# Fitting a nanobody to a helix-turn-helix regulator

A phenylalanine sits on a helix near the N-terminus of our target, a helix-turn-helix transcriptional regulator from Pseudoalteromonas. Its ring belongs to a binding site that mixes hydrophobic and charged side chains. Every structure and verdict on binding here comes from computation, with no experiment behind it.

The target: MDKLLTADELAIFLRTSRAQIYNTINKGGDGVDIPQSIKLGRRRLWPRCAIDQWVEHKLSEMKDKTPEEVIITAEKTINRI

The starting nanobody: QVQLQESGGGLVQPGGSLRLSCAASGSLDDFIAVGWYRQDPGKGRELVALISRGGKPKYAGSVKGRFTISRDNAKNTVYLEMSSLKPEDTAVYYCNAERIDGIGGIEEFWGQGTQVTVSS

Predicted structure:
Amino acid sequence: MDKLLTADELAIFLRTSRAQIYNTINKGGDGVDIPQSIKLGRRRLWPRCAIDQWVEHKLSEMKDKTPEEVIITAEKTINRI
Amino acid sequence: QVQLQESGGGLVQPGGSLRLSCAASGSLDDFIAVGWYRQDPGKGRELVALISRGGKPKYAGSVKGRFTISRDNAKNTVYLEMSSLKPEDTAVYYCNAERIDGIGGIEEFWGQGTQVTVSS
């Protein structure tokens, strides 16, 4: 069964606070600026698979946005896939 | 704070094999990705191989089929198994790790590098 993280556990992973997680959700950043949550009853939780998918997307975005003026970025871009 | 220590570099003949190791001072589960870059003198660092937190490997096209990246979470160590080595693989190999550092932030760590020389 896939592990479900609490907001406190997610905050540790993101190196932020529980308060900043809920602020981000309130601003519409759930699934964008942080991994996508689910609700089980009144609890908001984060599946490990959603965290992993979010990580993969973030790593892909870094490749796509690597600046050409940084000496090493062109080499990084062509081989990351 | 976070320290990455490479080992396993050396001199090898073309067609030979080496295994690089990168020992992390903290848990590998803290990183979203760990991997290997290489650099020739006077050039930028190029990605060789990357393994994500979910365990998905990615390789530079020039090393696919010859190199294998893996991780051992119990030892907090990432390995690069290099086979069918070519003179073009000669470089300093650096371990790299990335972790989330706040909302919208990434922190990056580098080892000191290990020399791999492929020469007849």

Numbering runs sequentially along each chain, without an antibody scheme. Each step mutates the parent, the best nanobody so far.

## 1. What do G102S and I106S do in CDR3?

The pair is predicted to be strongly deleterious. In the parent, G102 makes a backbone-to-backbone hydrogen bond with target L14, and I106 packs against target M62. Serine may crowd the first contact and weaken the second, but the mutant has no reliable pose to check.

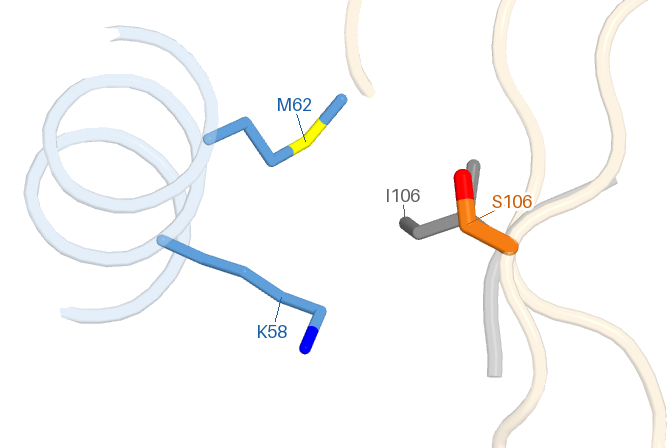
I106S on the parent's pose near target K58 and M62, with the old side chain gray, the new one orange and target residues blue. Here and below, any dashes link polar atoms that lie close in one sampled model; the discussion ignores those that don't recur across predictions.

## 2. How do D29S and I103V fare?

Their predicted effect is strongly deleterious. CDR1's D29 only grazes target F13, while CDR3's I103 rests on target T16. Losing a charge and a methylene seems modest, and these contacts do not explain why the model can no longer place the nanobody confidently.

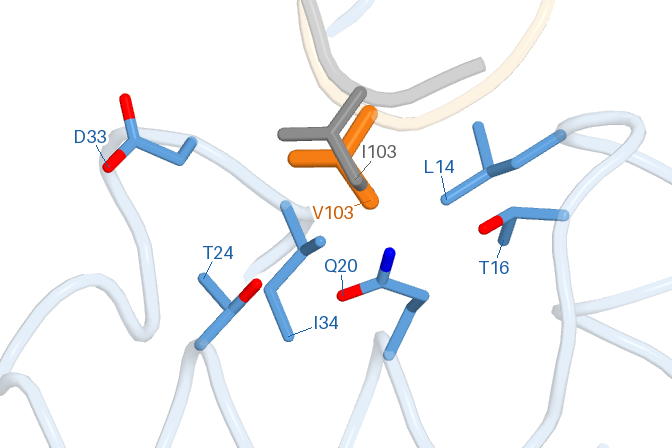
I103V with target L14, T16 and I34.

## 3. What about I32Y with G102D?

This too is predicted to be strongly deleterious, leaving no trustworthy complex. I32 in CDR1 lies against target V55 and L59, where tyrosine may be too bulky. Aspartate could also disturb the backbone bond from G102 to target L14.

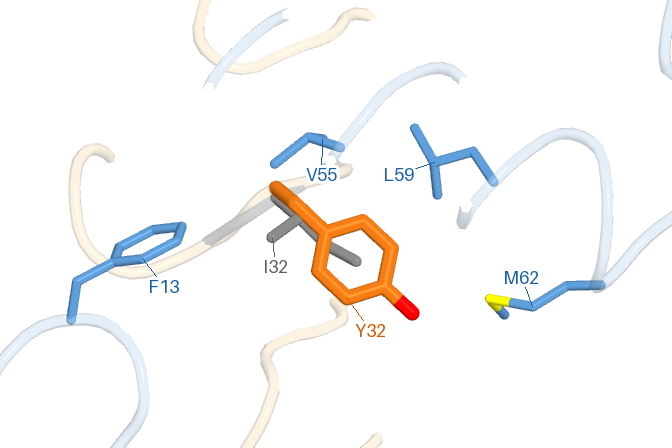
I32Y on the parent's pose, with target F13, V55 and L59.

## 4. What happens with G54R and R99Y?

The prediction is strongly deleterious. CDR2's G54 brushes target D52, and CDR3's R99 packs against target R15 despite their shared charge. The mutations might seem to add an attraction and remove a repulsion, yet no convincing pose emerges, for reasons the contacts leave open.

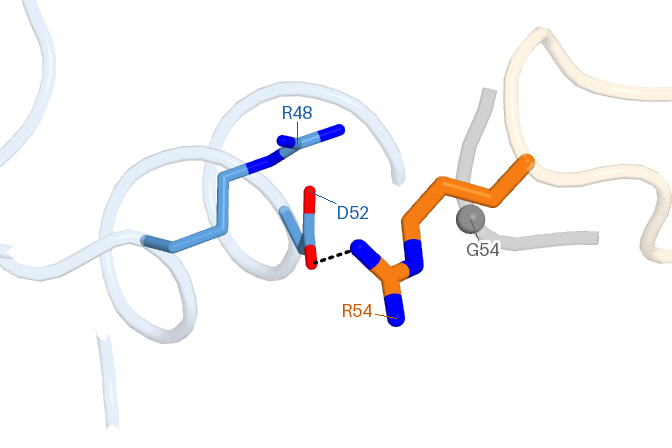
G54R beside target R48 and D52.

## 5. How does the nanobody respond to I32S and G102S?

Together they are predicted to be strongly deleterious, and docking becomes uncertain. Serine offers little of the hydrophobic surface that I32 presents to target V55 and L59. G102, which bonds to target L14, is again a suspect, though it never changes alone.

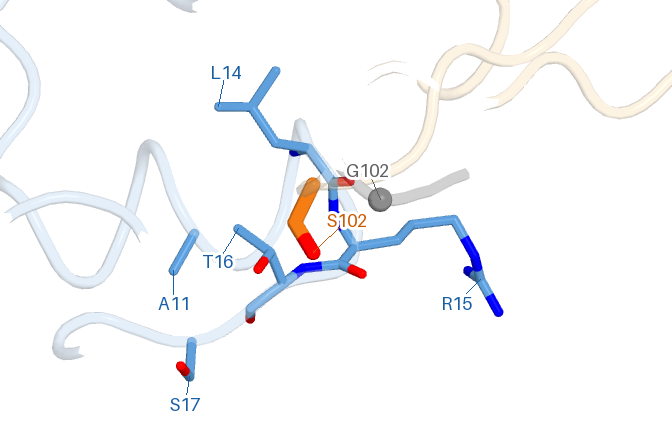
G102S on the parent's pose, with target L14, R15 and T16.

## 6. What comes of S52L and R99Y?

Expect a strongly deleterious effect on binding. Leucine cannot make the hydrogen bond from CDR2's S52 to target E56, and tyrosine replaces the arginine lying against target R15. Without a dependable pose, either could be responsible.

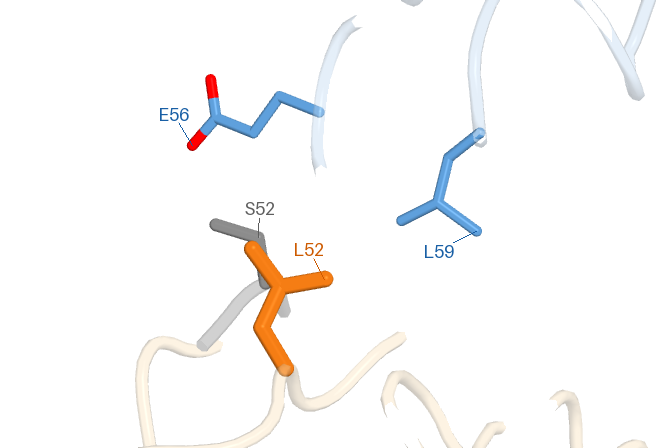
S52L near target E56 and L59.

## 7. What is the effect of D30L and G104S?

This pair is predicted to be beneficial and becomes the parent. Neither original residue touches the target steadily. Afterward, L30 in CDR1 just reaches target F13, while S104 in CDR3 still has no stable partner.

The pose shifts, however: the nanobody's I100 now packs on target F13, and its D101 forms a salt bridge with target R15. The benefit may therefore be indirect.

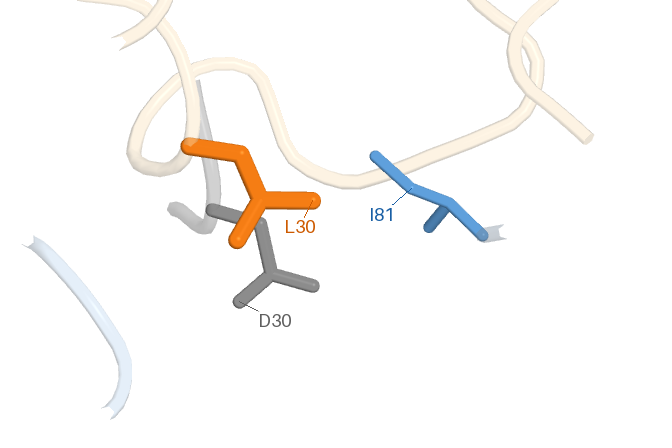
D30L with target I81.

## 8. How do R53N and E108D play out?

They are predicted to be strongly deleterious, with no credible pose. CDR2's R53 sits near the like-charged target R48, but it packs on target F13 and forms a salt bridge with target D52. Short, neutral asparagine probably cannot fill both roles. CDR3's E108 has no steady contact in this parent, making R53N the likelier cause.

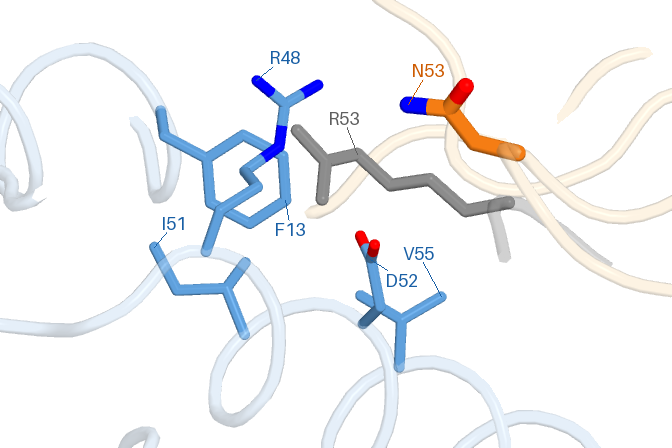
R53N among target F13, R48 and D52.

## 9. What do K56N and E98N bring?

A beneficial effect is predicted, and both are carried forward. In CDR2, K56 simply packs against target E56, whereas N56 adds a hydrogen bond. In CDR3, E98 skims target L59 and M62, whereas N98 hydrogen-bonds to target K65.

Elsewhere, the nanobody's R53 reaches target V55, its K58 meets target P67, and its E108 forms a salt bridge with target K65. The gain may be spread across these contacts.

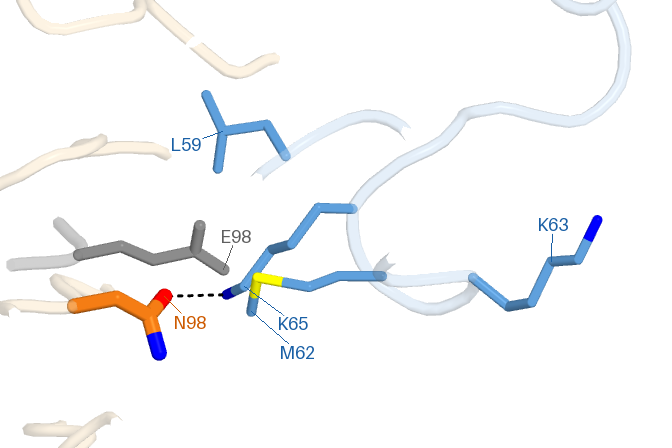
E98N with target L59, M62 and K65.

## 10. What happens when CDR3 takes I100W and D101W?

The double tryptophan is predicted to be strongly deleterious, and the model finds no placement it trusts. I100 nestles against target F13, L14 and W54, where a large ring may not fit. Replacing D101 also removes the charge that pairs with target R15.

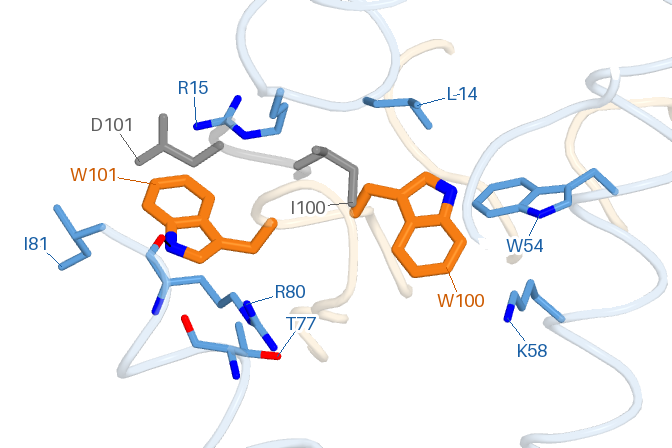
I100W and D101W with target L14, R15 and W54.

## 11. How do R53F and N96S compare with the parent?

They are predicted to be deleterious. F53 keeps the packing on target F13 and V55, adds target R48 and I51, and bonds to target R48 through the backbone, but gives up the salt bridge to target D52. S96 loses the hydrogen bond from CDR3's N96 to target K65.

As the pose moves, the parent's salt bridge from D29 to target R48 also goes, along with hydrogen bonds from framework Y37 to target K65 and the D64 backbone. The added packing apparently cannot make up for these polar losses.

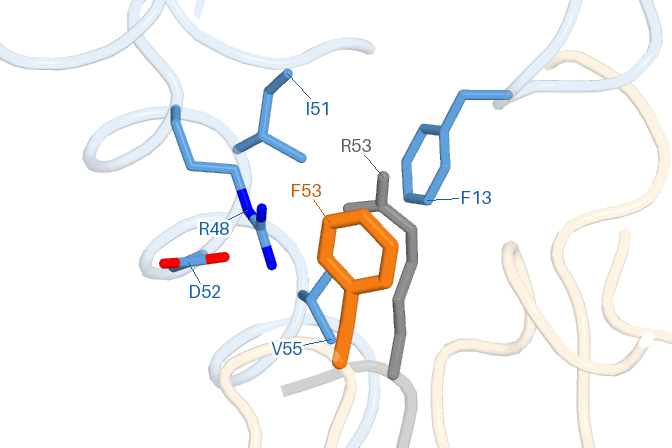
R53F with target F13, R48, I51, D52 and V55.

## 12. Where do S52I and G102Y lead?

The predicted result is strongly deleterious. I52 trades a hydrogen bond to target E56 for packing on target D52, V55 and E56. Y102 drops the backbone bond to target L14, instead lying against a patch that includes target T16 and I34 and hydrogen-bonding to target T24.

In the shifted pose, the nanobody's I32 and A33 leave target L59, and its D29 leaves target R48. The new contacts seem to come at the expense of CDR1's hold.

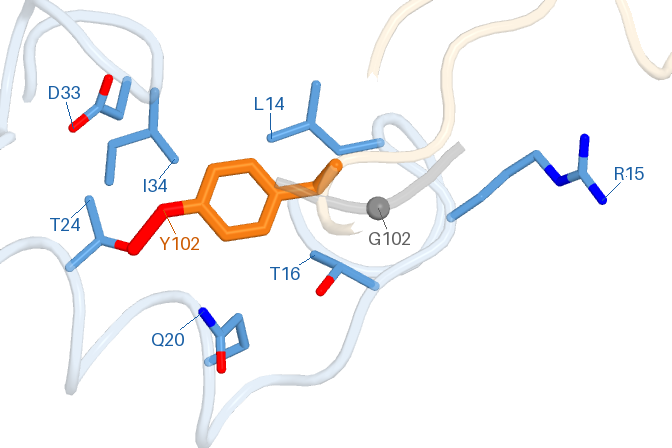
G102Y with target L14, T16, T24 and I34.

## 13. What do D101Q and E107W change?

These CDR3 mutations are predicted to be strongly deleterious. Neutral Q101 packs on target R15 and hydrogen-bonds to it, but cannot form a salt bridge. E107 hardly meets that arginine, and W107 lands on target T77. The nanobody shifts, losing its D29 salt bridge and Y37's bonds to target D64 and K65, which may outweigh the new packing.

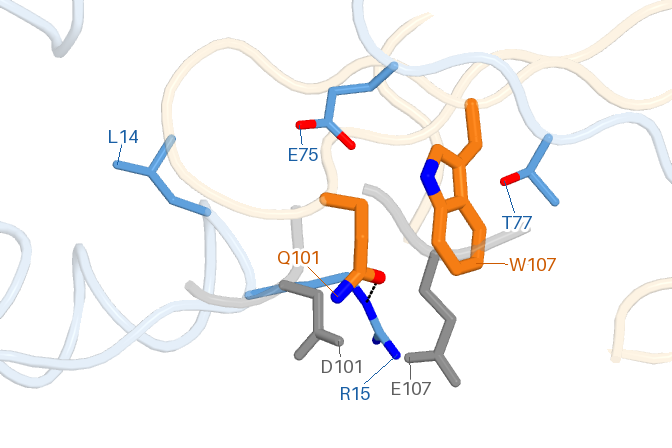
D101Q and E107W with target R15 and T77.

## 14. How do A33G and D101E behave together?

Their effect is predicted to be strongly deleterious. Removing the methyl of A33 in CDR1 nearly erases its contact with target L59. E101 keeps the salt bridge to target R15, but the pose changes, separating I32 from target F13, D29 from target R48 and Y37 from target D64.

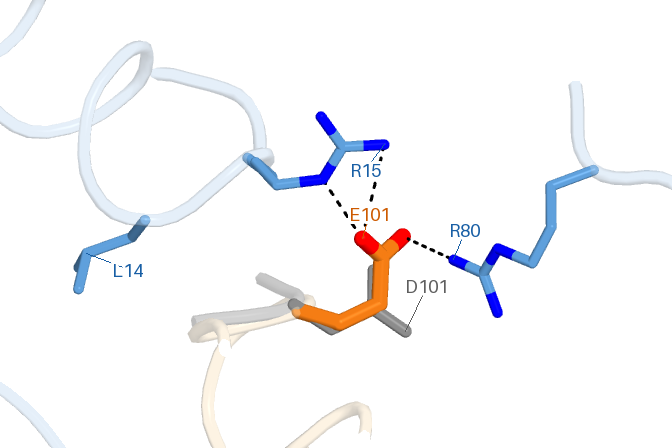
D101E near target L14 and R15, with the parent laid onto the new pose.

## 15. And D101E with N56P?

Again the prediction is strongly deleterious. Proline abandons N56's hydrogen bond and packing with target E56. E101 still pairs with target R15, yet the nanobody moves and its D29 and Y37 lose their polar contacts. Glutamate's extra length could displace CDR3, although in both steps the accompanying mutation might be to blame.

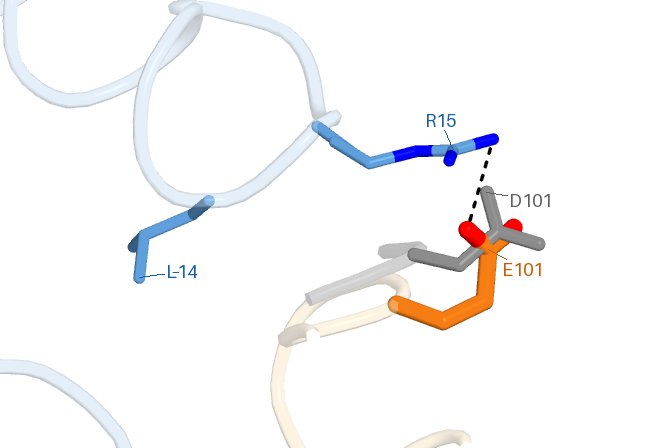
D101E beside target L14 and R15.

## 16. What follows from L30F and I106T?

This combination is predicted to be deleterious. F30 packs on target F13, which L30 only brushes, but the nanobody's I32 loses that same ring. T106 barely reaches target M62, whereas I106 packs on both it and target K58. A new salt bridge from E107 to target R15 does not appear to repay the lost packing.

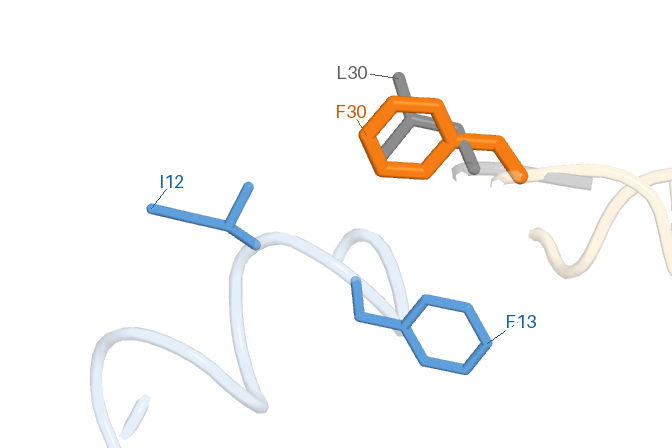
L30F next to target I12 and F13.

## 17. What do F31L and N98L do?

They are predicted to be beneficial, and both are kept. CDR1 position 31 makes no steady contact either way. L98 exchanges a hydrogen bond to target K65 for packing on target M62 and K65, while the nanobody's L50 loses touch with that lysine. Leucine plausibly suits methionine and lysine's hydrocarbon stem, though F31L may help indirectly.

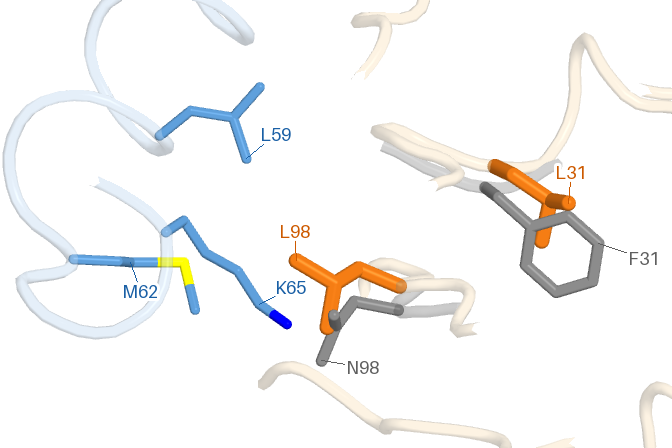
N98L and F31L, with target L59, M62 and K65.

## What does this target want from a binder?

The best design comes from step 17 and carries D30L, F31L, K56N, E98L and G104S. Its predicted binding is far better than the start's, with moderate confidence in the interface.

Its sequence: QVQLQESGGGLVQPGGSLRLSCAASGSLDLLIAVGWYRQDPGKGRELVALISRGGNPKYAGSVKGRFTISRDNAKNTVYLEMSSLKPEDTAVYYCNALRIDGISGIEEFWGQGTQVTVSS

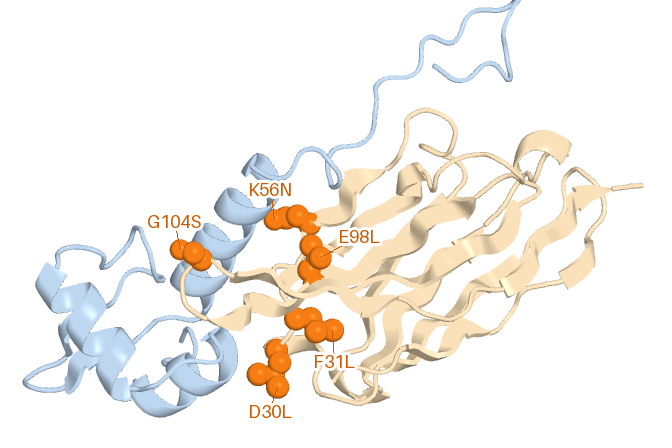
The final complex, with the target pale blue, the nanobody pale orange and side chains that differ from the start as orange spheres.

The predictions favor modestly sized hydrophobic side chains at the center: I32 and A33 against target L59, I100 against target F13, L14 and W54, and L98 and I106 against target M62. They also favor keeping G102, whose backbone bonds to target L14.

Around this core, they favor matched polar partners. The nanobody's D29 pairs with target R48, its R53 with target D52 and its D101 with target R15. Its small S52 and N56 hydrogen-bond to target E56, while its Y37, N96 and E108 engage target K65.

Because mutations come in pairs, individual preferences remain inferences. Still, the predictions argue against bulky aromatics at nanobody positions 32 and 99–102, smaller polar residues at 32 and 106, and trading away the polar contacts at 52, 53 and 101 for extra packing.